Interviewer: The target is a minor tail protein: MSTVYLILNETTFIGTDQVTTEPVEVYDNLQGAMDWIHDLAQDNDVLVEDDANSVYIPPAEGIETDEYYIIEMELKS

The starting nanobody, numbered sequentially along its chain, is: QVQLQESGGGLVQAGGSLRLSCAASGITSSRRQMAWYRQTPGKQRERIAIIFPRDDTSYVDSVKGRFTISRDDAKNTMYLQMNSLIPEDTAVYYCNLKQNANLQREEFWGRGTQVTVSS

Where do they meet?

Designer: On an acidic, tyrosine-bearing stretch of target strands and loops. In the nanobody's CDR3, Lys98 pairs with target Glu10, Arg105 pairs with Glu10 and Glu67, and Leu103 nestles among Tyr5, Leu30 and Ile70. In CDR2, Phe52 lies against target Tyr56 and Thr65. All structures and outcomes here are model predictions, not experimental results.

Interviewer: Each candidate swaps nanobody residues in the baseline, the best design so far. In what direction, if any, would Phe52His, Lys98Asn and Asn100Leu move predicted binding?

Designer: Sharply downward. The model cannot place this candidate reliably. Asn98 lacks the charge that paired with target Glu10, but the other swaps alter residues touching Tyr56 and Tyr69, so the blame is unresolved.

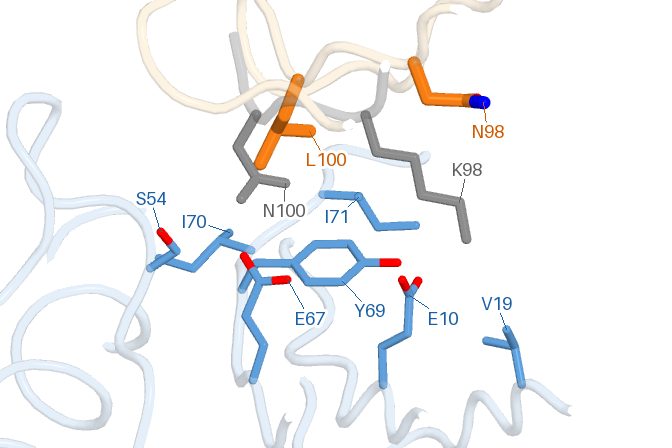
Asn100Leu and Lys98Asn near target Glu10 and Tyr69, with old side chains gray, new ones orange and target residues blue. Dashes in these pictures mark polar contacts in a single prediction; the text follows the consensus of the predictions, so the two can differ.

Interviewer: Hypothetically, would Ile50Ser with Phe52Val make binding worse or better?

Designer: Better, by prediction, and this becomes the baseline. Ile50 only grazed target Thr12, whereas Ser50 hydrogen-bonds to Glu64. Val52 keeps contact with Tyr56, and framework Arg47 now reaches target Glu64. Smaller side chains may let this face settle closer.

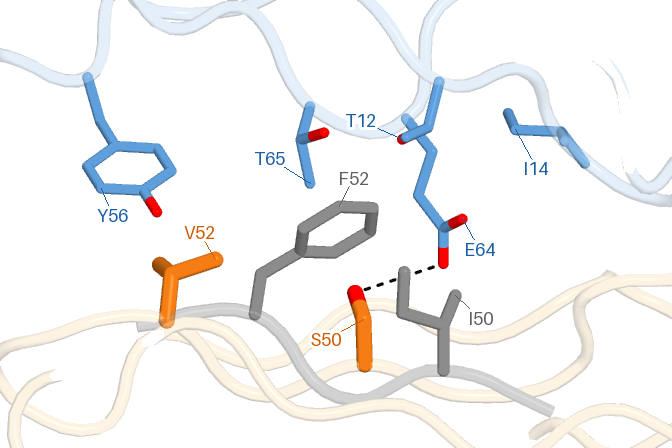
Phe52Val and Ile50Ser near target Tyr56, Glu64 and Thr65.

Interviewer: Your verdict on Arg32Gly, Arg54Thr and Lys98Arg: help, hindrance or neither?

Designer: A predicted help, so all are carried forward. Thr54 gives up a salt bridge to target Glu49, while Arg98 keeps the one to Glu10 and adds contact with Val19. Arg32 had no lasting partner, and beside Gly32, the nanobody's Gln33 now hydrogen-bonds to target Tyr56 and Thr65. Glycine's flexibility may allow that, though no swap is isolated.

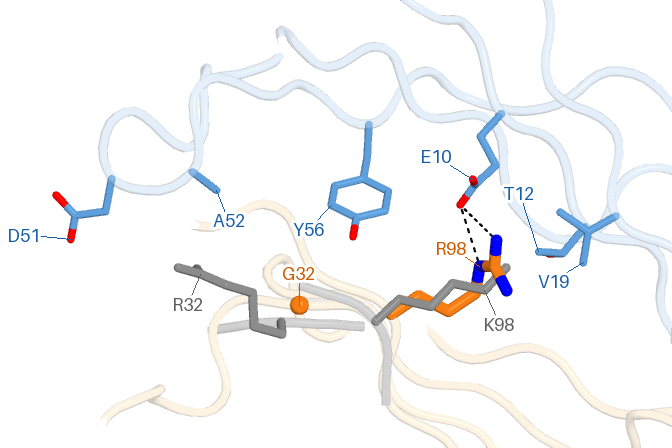
Lys98Arg and Arg32Gly near target Glu10, Val19 and Tyr56.

Interviewer: Is the Gln33Arg, Asp56Glu candidate worse at binding than the baseline?

Designer: No, they're predicted to be comparable, and the baseline stays. Arg33 keeps the backbone hydrogen bond with target Tyr56, trading those to Thr65 and Glu67 for a salt bridge with Glu64. The nanobody's Glu56 meets target Pro58, but framework contacts with target Asp17 vanish. The changes seem to cancel.

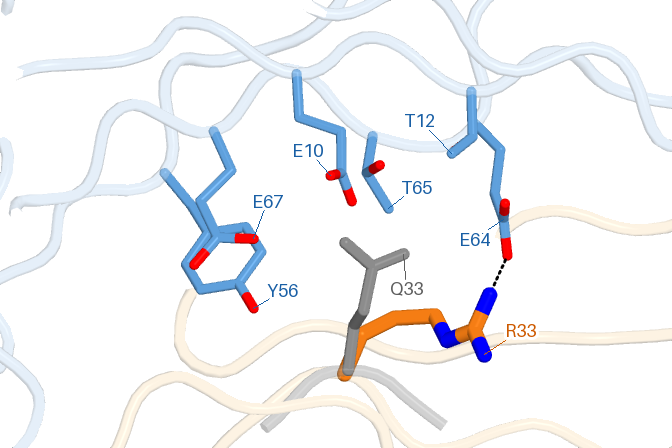
Gln33Arg near target Tyr56, Glu64, Thr65 and Glu67.

Interviewer: Evaluate Thr28Ser, Gln33Ile and Val52Phe: better binder, worse or equivalent?

Designer: A much worse binder, as modelled. Position 28 stays off the target. Ile33 loses glutamine's hydrogen bonds and merely brushes target Glu67. Phe52 touches Tyr56 and Thr65, but the nanobody's Arg47 and Ser50 lose their bonds to Glu64. Lost polarity and added bulk could both contribute.

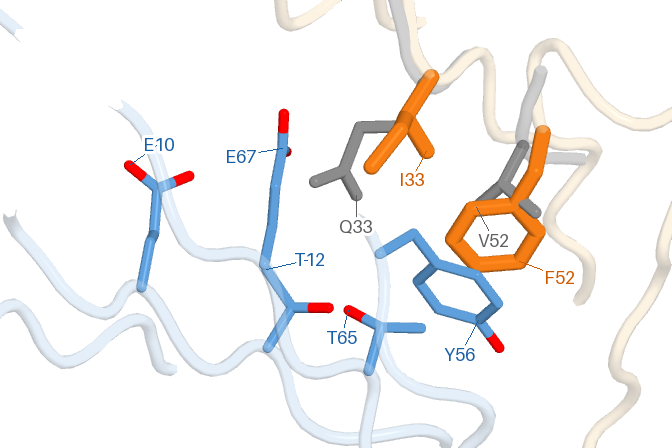
Gln33Ile and Val52Phe near target Tyr56, Thr65 and Glu67.

Interviewer: Which way, if any, would Arg31Ser with Gln33Arg move binding?

Designer: The prediction stays put, as does the baseline. Arg31 had no regular partner, and Ser31 only skims target Ser54 and Tyr56. Arg33 again trades hydrogen bonds for the Glu64 salt bridge, suggesting either long polar side chain suits this spot.

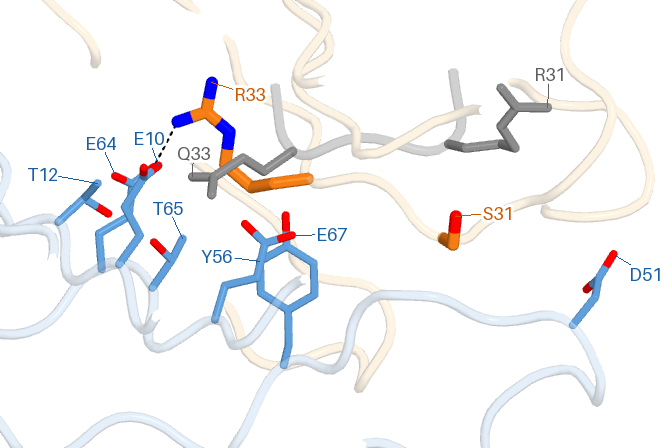
Gln33Arg and Arg31Ser near target Asp51, Tyr56 and Glu64.

Interviewer: Would Gln33Ile, Ser58Asp and Arg98Lys make binding worse or better?

Designer: Far worse, the model says. Lys98 still pairs with target Glu10. Ile33 touches Thr65 and Glu67, but its side chain cannot hydrogen-bond to them. Ser58 rested against target Glu64, and Asp58 loses that contact, plausibly because like charges repel.

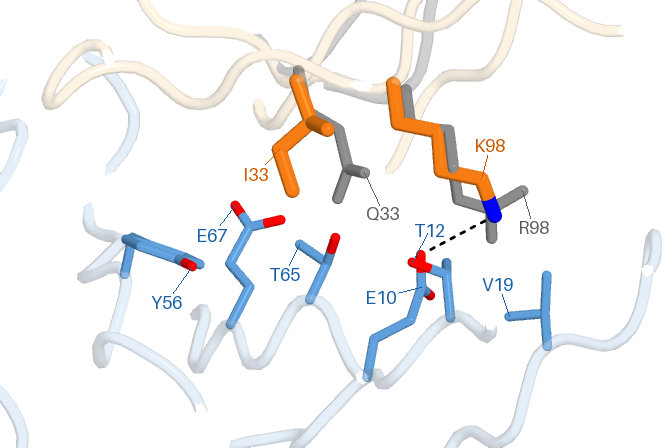
Gln33Ile and Arg98Lys near target Glu10, Thr65 and Glu67.

Interviewer: Are Arg31Tyr, Ser58Asp and Asn100Gly a help, a hindrance or neither?

Designer: A major predicted hindrance, with no trustworthy binding arrangement. In the baseline, Asn100 hydrogen-bonds to the backbone of target Ala52 and Ile70 and leans on Tyr69. Glycine has no side chain for that job, though Asp58 is also suspect and Tyr31's part is unknown.

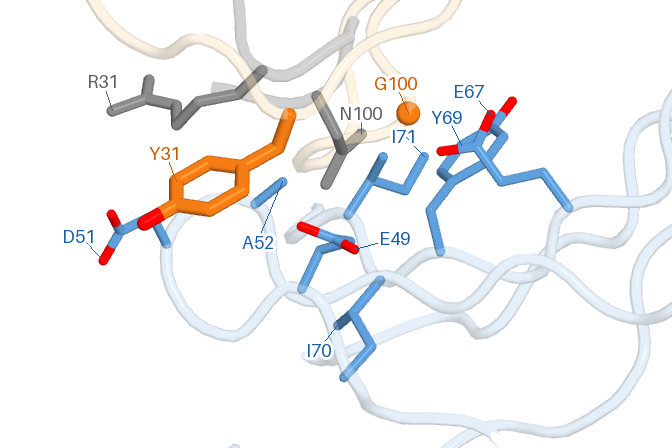
Asn100Gly and Arg31Tyr, overlaid on the baseline's pose, near target Asp51, Ala52, Tyr69 and Ile70.

Interviewer: Is the Arg31His, Arg105Asp candidate worse than the baseline?

Designer: Yes, predicted to be much worse, again without a dependable pose. Arg31 had no contact to lose, but Arg105 bridged target Glu10 and Glu67 and lay against Tyr69. Putting a negative charge beside those acids is the likelier cause.

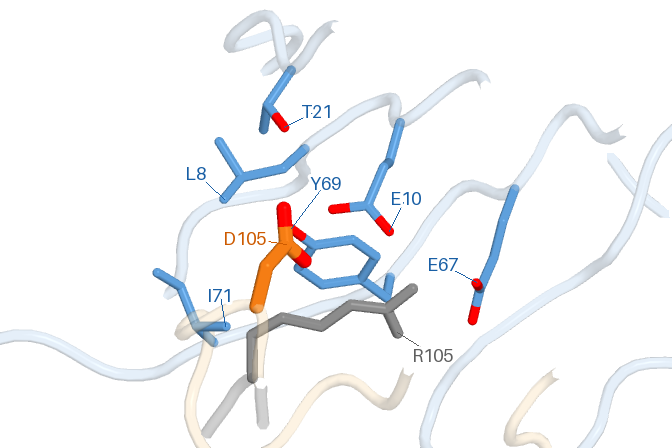
Arg105Asp, overlaid on the baseline's pose, near target Glu10, Glu67 and Tyr69.

Interviewer: Evaluate Gln33Ile, Ser58Asp and Gln104Arg: better, worse or equivalent?

Designer: A worse predicted binder. Position 104 just grazes target Ile71 either way. Ile33 touches Tyr56 and Thr65 without glutamine's hydrogen bonds, and Asp58 hardly reaches Glu64. The contacts don't explain why this drop is milder than the earlier one with Ile33 and Asp58.

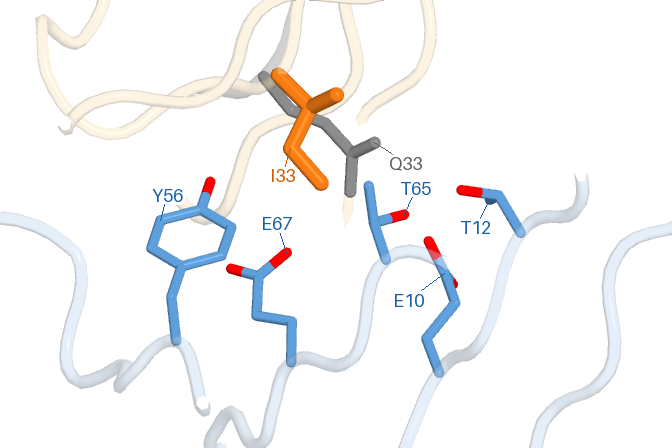
Gln33Ile near target Tyr56, Thr65 and Glu67.

Interviewer: In what direction would Ser58Asn, Arg98Ile and Leu103Ser move binding, if at all?

Designer: Steeply downward in the prediction, and the pose shifts. Asn58 still touches target Glu64, but Ile98 loses the Glu10 salt bridge. Ser103 keeps the backbone bond to Glu72 while leaving Leu30, Ile70 and Ile71, as expected of a small polar residue in a greasy patch. Either loss could matter.

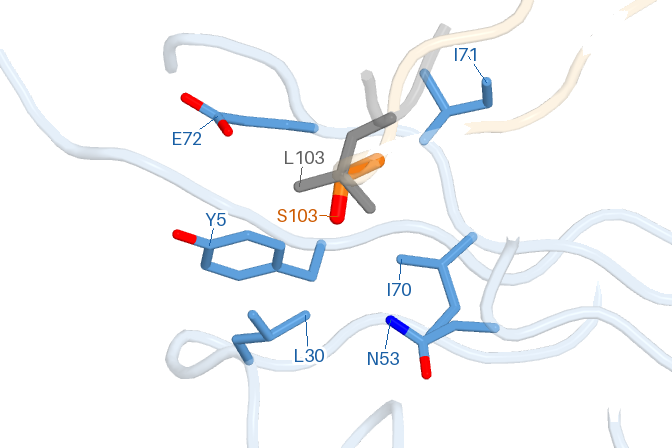
Leu103Ser near target Tyr5, Leu30, Ile70 and Glu72.

Interviewer: Hypothetically, would Gln33Arg, Ser58Ala and Arg98Lys leave binding worse or better?

Designer: Better, as computed, making this the new baseline. Arg33 holds target Tyr56 and Thr65, and Lys98 keeps the Glu10 salt bridge. Ala58 adds contact with target Ile14 while staying against Glu64, and the nanobody's Arg47 also meets Ile14. Since candidates with Arg33 were level before, alanine's small nonpolar side chain is a plausible contributor, though it isn't tested alone.

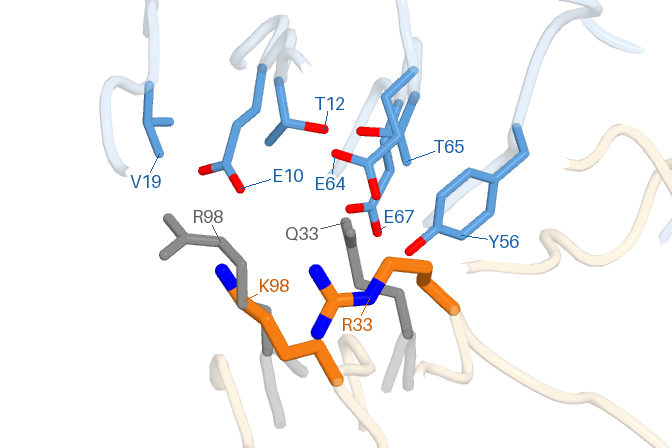
Gln33Arg and Arg98Lys near target Glu10, Tyr56 and Thr65.

Interviewer: What's your verdict on Ala58Val, Tyr59Phe and Leu103Val?

Designer: A predicted hindrance. Val58 keeps alanine's partners, and position 59 still only skims target Ile14. The shorter Val103 gains Ile71 and a backbone bond to Glu72, but no longer reaches Leu30 or Asn53. Leucine may fill that patch better, though Arg47's lost contact with target Ile14 could also count.

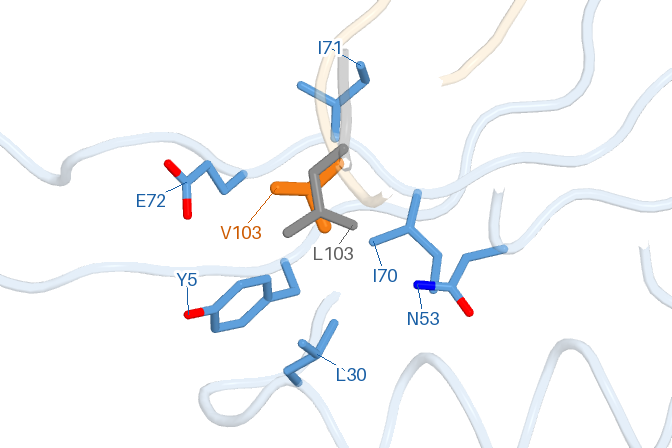
Leu103Val near target Tyr5, Leu30, Asn53 and Ile70.

Interviewer: Is the Arg33Val, Ser50Arg, Asn100His candidate worse than the baseline?

Designer: Yes, far worse by prediction, and the model finds no convincing fit. The swaps replace Arg33 against target Tyr56, Ser50 bonded to Glu64, and Asn100 bonded to Asn53 and Ile70. Arginine complements Glu64's charge but may be too large at position 50. The effects can't be separated.

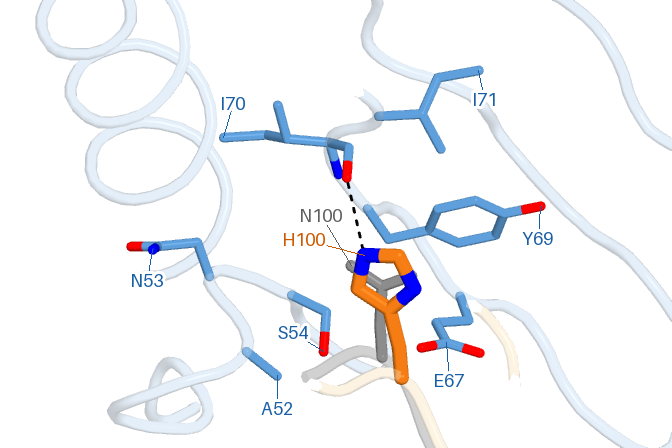
Asn100His near target Asn53, Tyr69 and Ile70.

Interviewer: Evaluate Ser29Thr, Ser30Thr and Lys98Arg: better, worse or equivalent?

Designer: Equivalent in the model, so the baseline stands. Thr29 loses serine's hydrogen bond to target Glu49, and Thr30 loses a faint contact there, suggesting that edge matters little. Arg98 pairs with Glu10 just as lysine does.

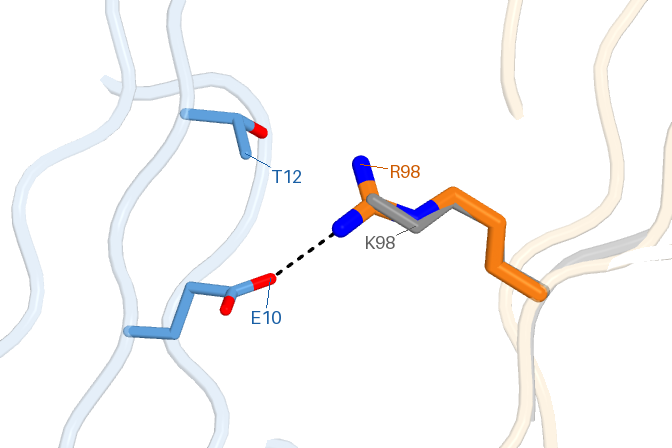
Lys98Arg near target Glu10 and Thr12.

Interviewer: Which way, if any, would Ser50Ile with Asn100Pro move binding?

Designer: A long way downward, by prediction. Ile50 touches target Glu64 and Thr65 but cannot make serine's hydrogen bond. Pro100 loses asparagine's bonds to Asn53 and Ile70, along with the Tyr69 contact. The nanobody's Arg33 also loses its bond to Tyr56, so the disruption seems to spread.

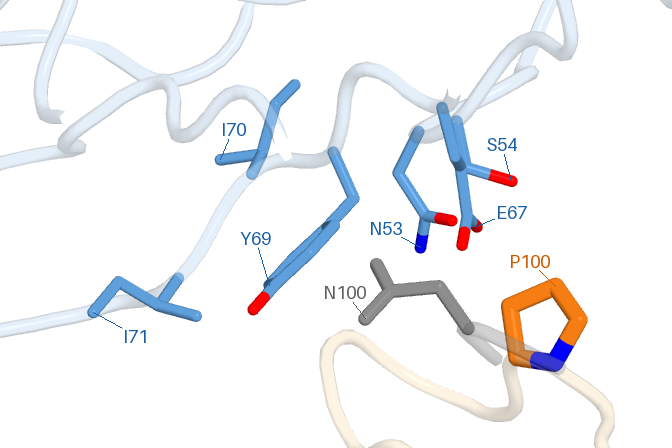
Asn100Pro near target Asn53, Tyr69 and Ile70.

Interviewer: Would Val52Phe with Thr54Arg make binding worse or better?

Designer: Much worse, as predicted. Phe52 has the same partners as valine, and Arg54 trades contact with target Val46 and Tyr56 for Leu47 and a salt bridge to Glu49. But the pose shifts, and Arg33 lets go of target Tyr56 and Thr65. The bulkier pair may push CDR1 away, outweighing the salt bridge.

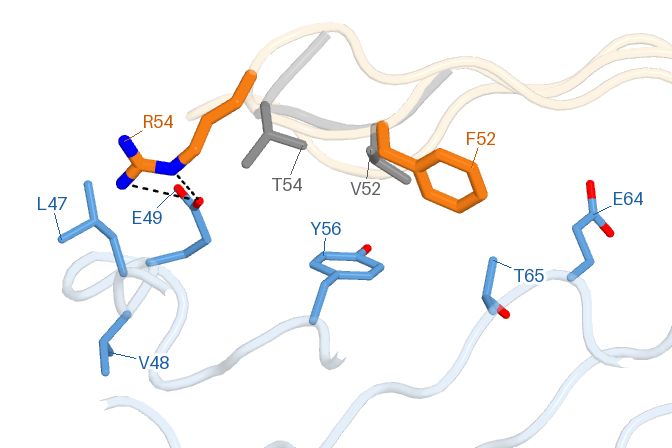
Thr54Arg and Val52Phe near target Glu49, Tyr56 and Thr65, with the baseline overlaid on the new pose.

Interviewer: Which design comes out best overall?

Designer: The one carrying Arg32Gly, Gln33Arg, Ile50Ser, Phe52Val, Arg54Thr and Ser58Ala. Its interface is confidently modelled, and it is predicted to bind far better than the start: QVQLQESGGGLVQAGGSLRLSCAASGITSSRGRMAWYRQTPGKQRERIASIVPTDDTAYVDSVKGRFTISRDDAKNTMYLQMNSLIPEDTAVYYCNLKQNANLQREEFWGRGTQVTVSS

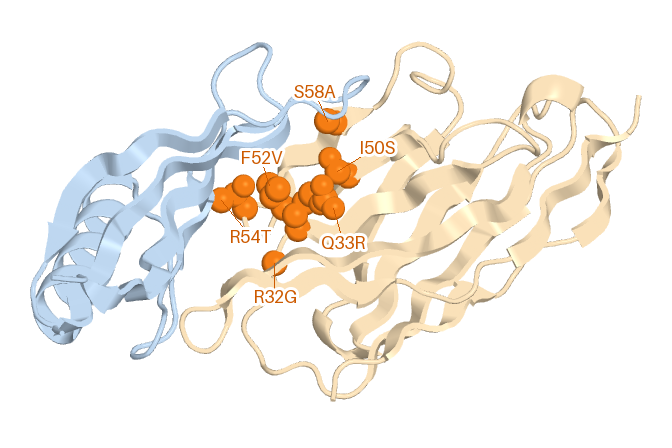
The whole final complex, with the target pale blue, the nanobody pale orange and side chains that differ from the start as orange spheres.

Interviewer: So what does this target want from a binder?

Designer: In CDR3, the predictions favor lysine or arginine at 98 and arginine at 105, facing target Glu10 and Glu67. They favor asparagine at 100 for hydrogen bonds to the target's backbone, and leucine at 103 for the Tyr5, Leu30 and Ile70 patch.

Around target Tyr56, Glu64 and Ile14, they favor arginine or glutamine at 33 and compact neighbors: Gly32, Ser50, Val52, Thr54 and Ala58. Framework Arg47 adds bonds to target Glu64 and the backbone of Phe13 and Thr16.

They disfavor aspartate at 58 or 105, isoleucine or valine at 33, bulk at 50, 52 and 54, an uncharged 98, a shorter 103 and replacing Asn100. Because the swaps come in groups, each single-position preference remains an inference.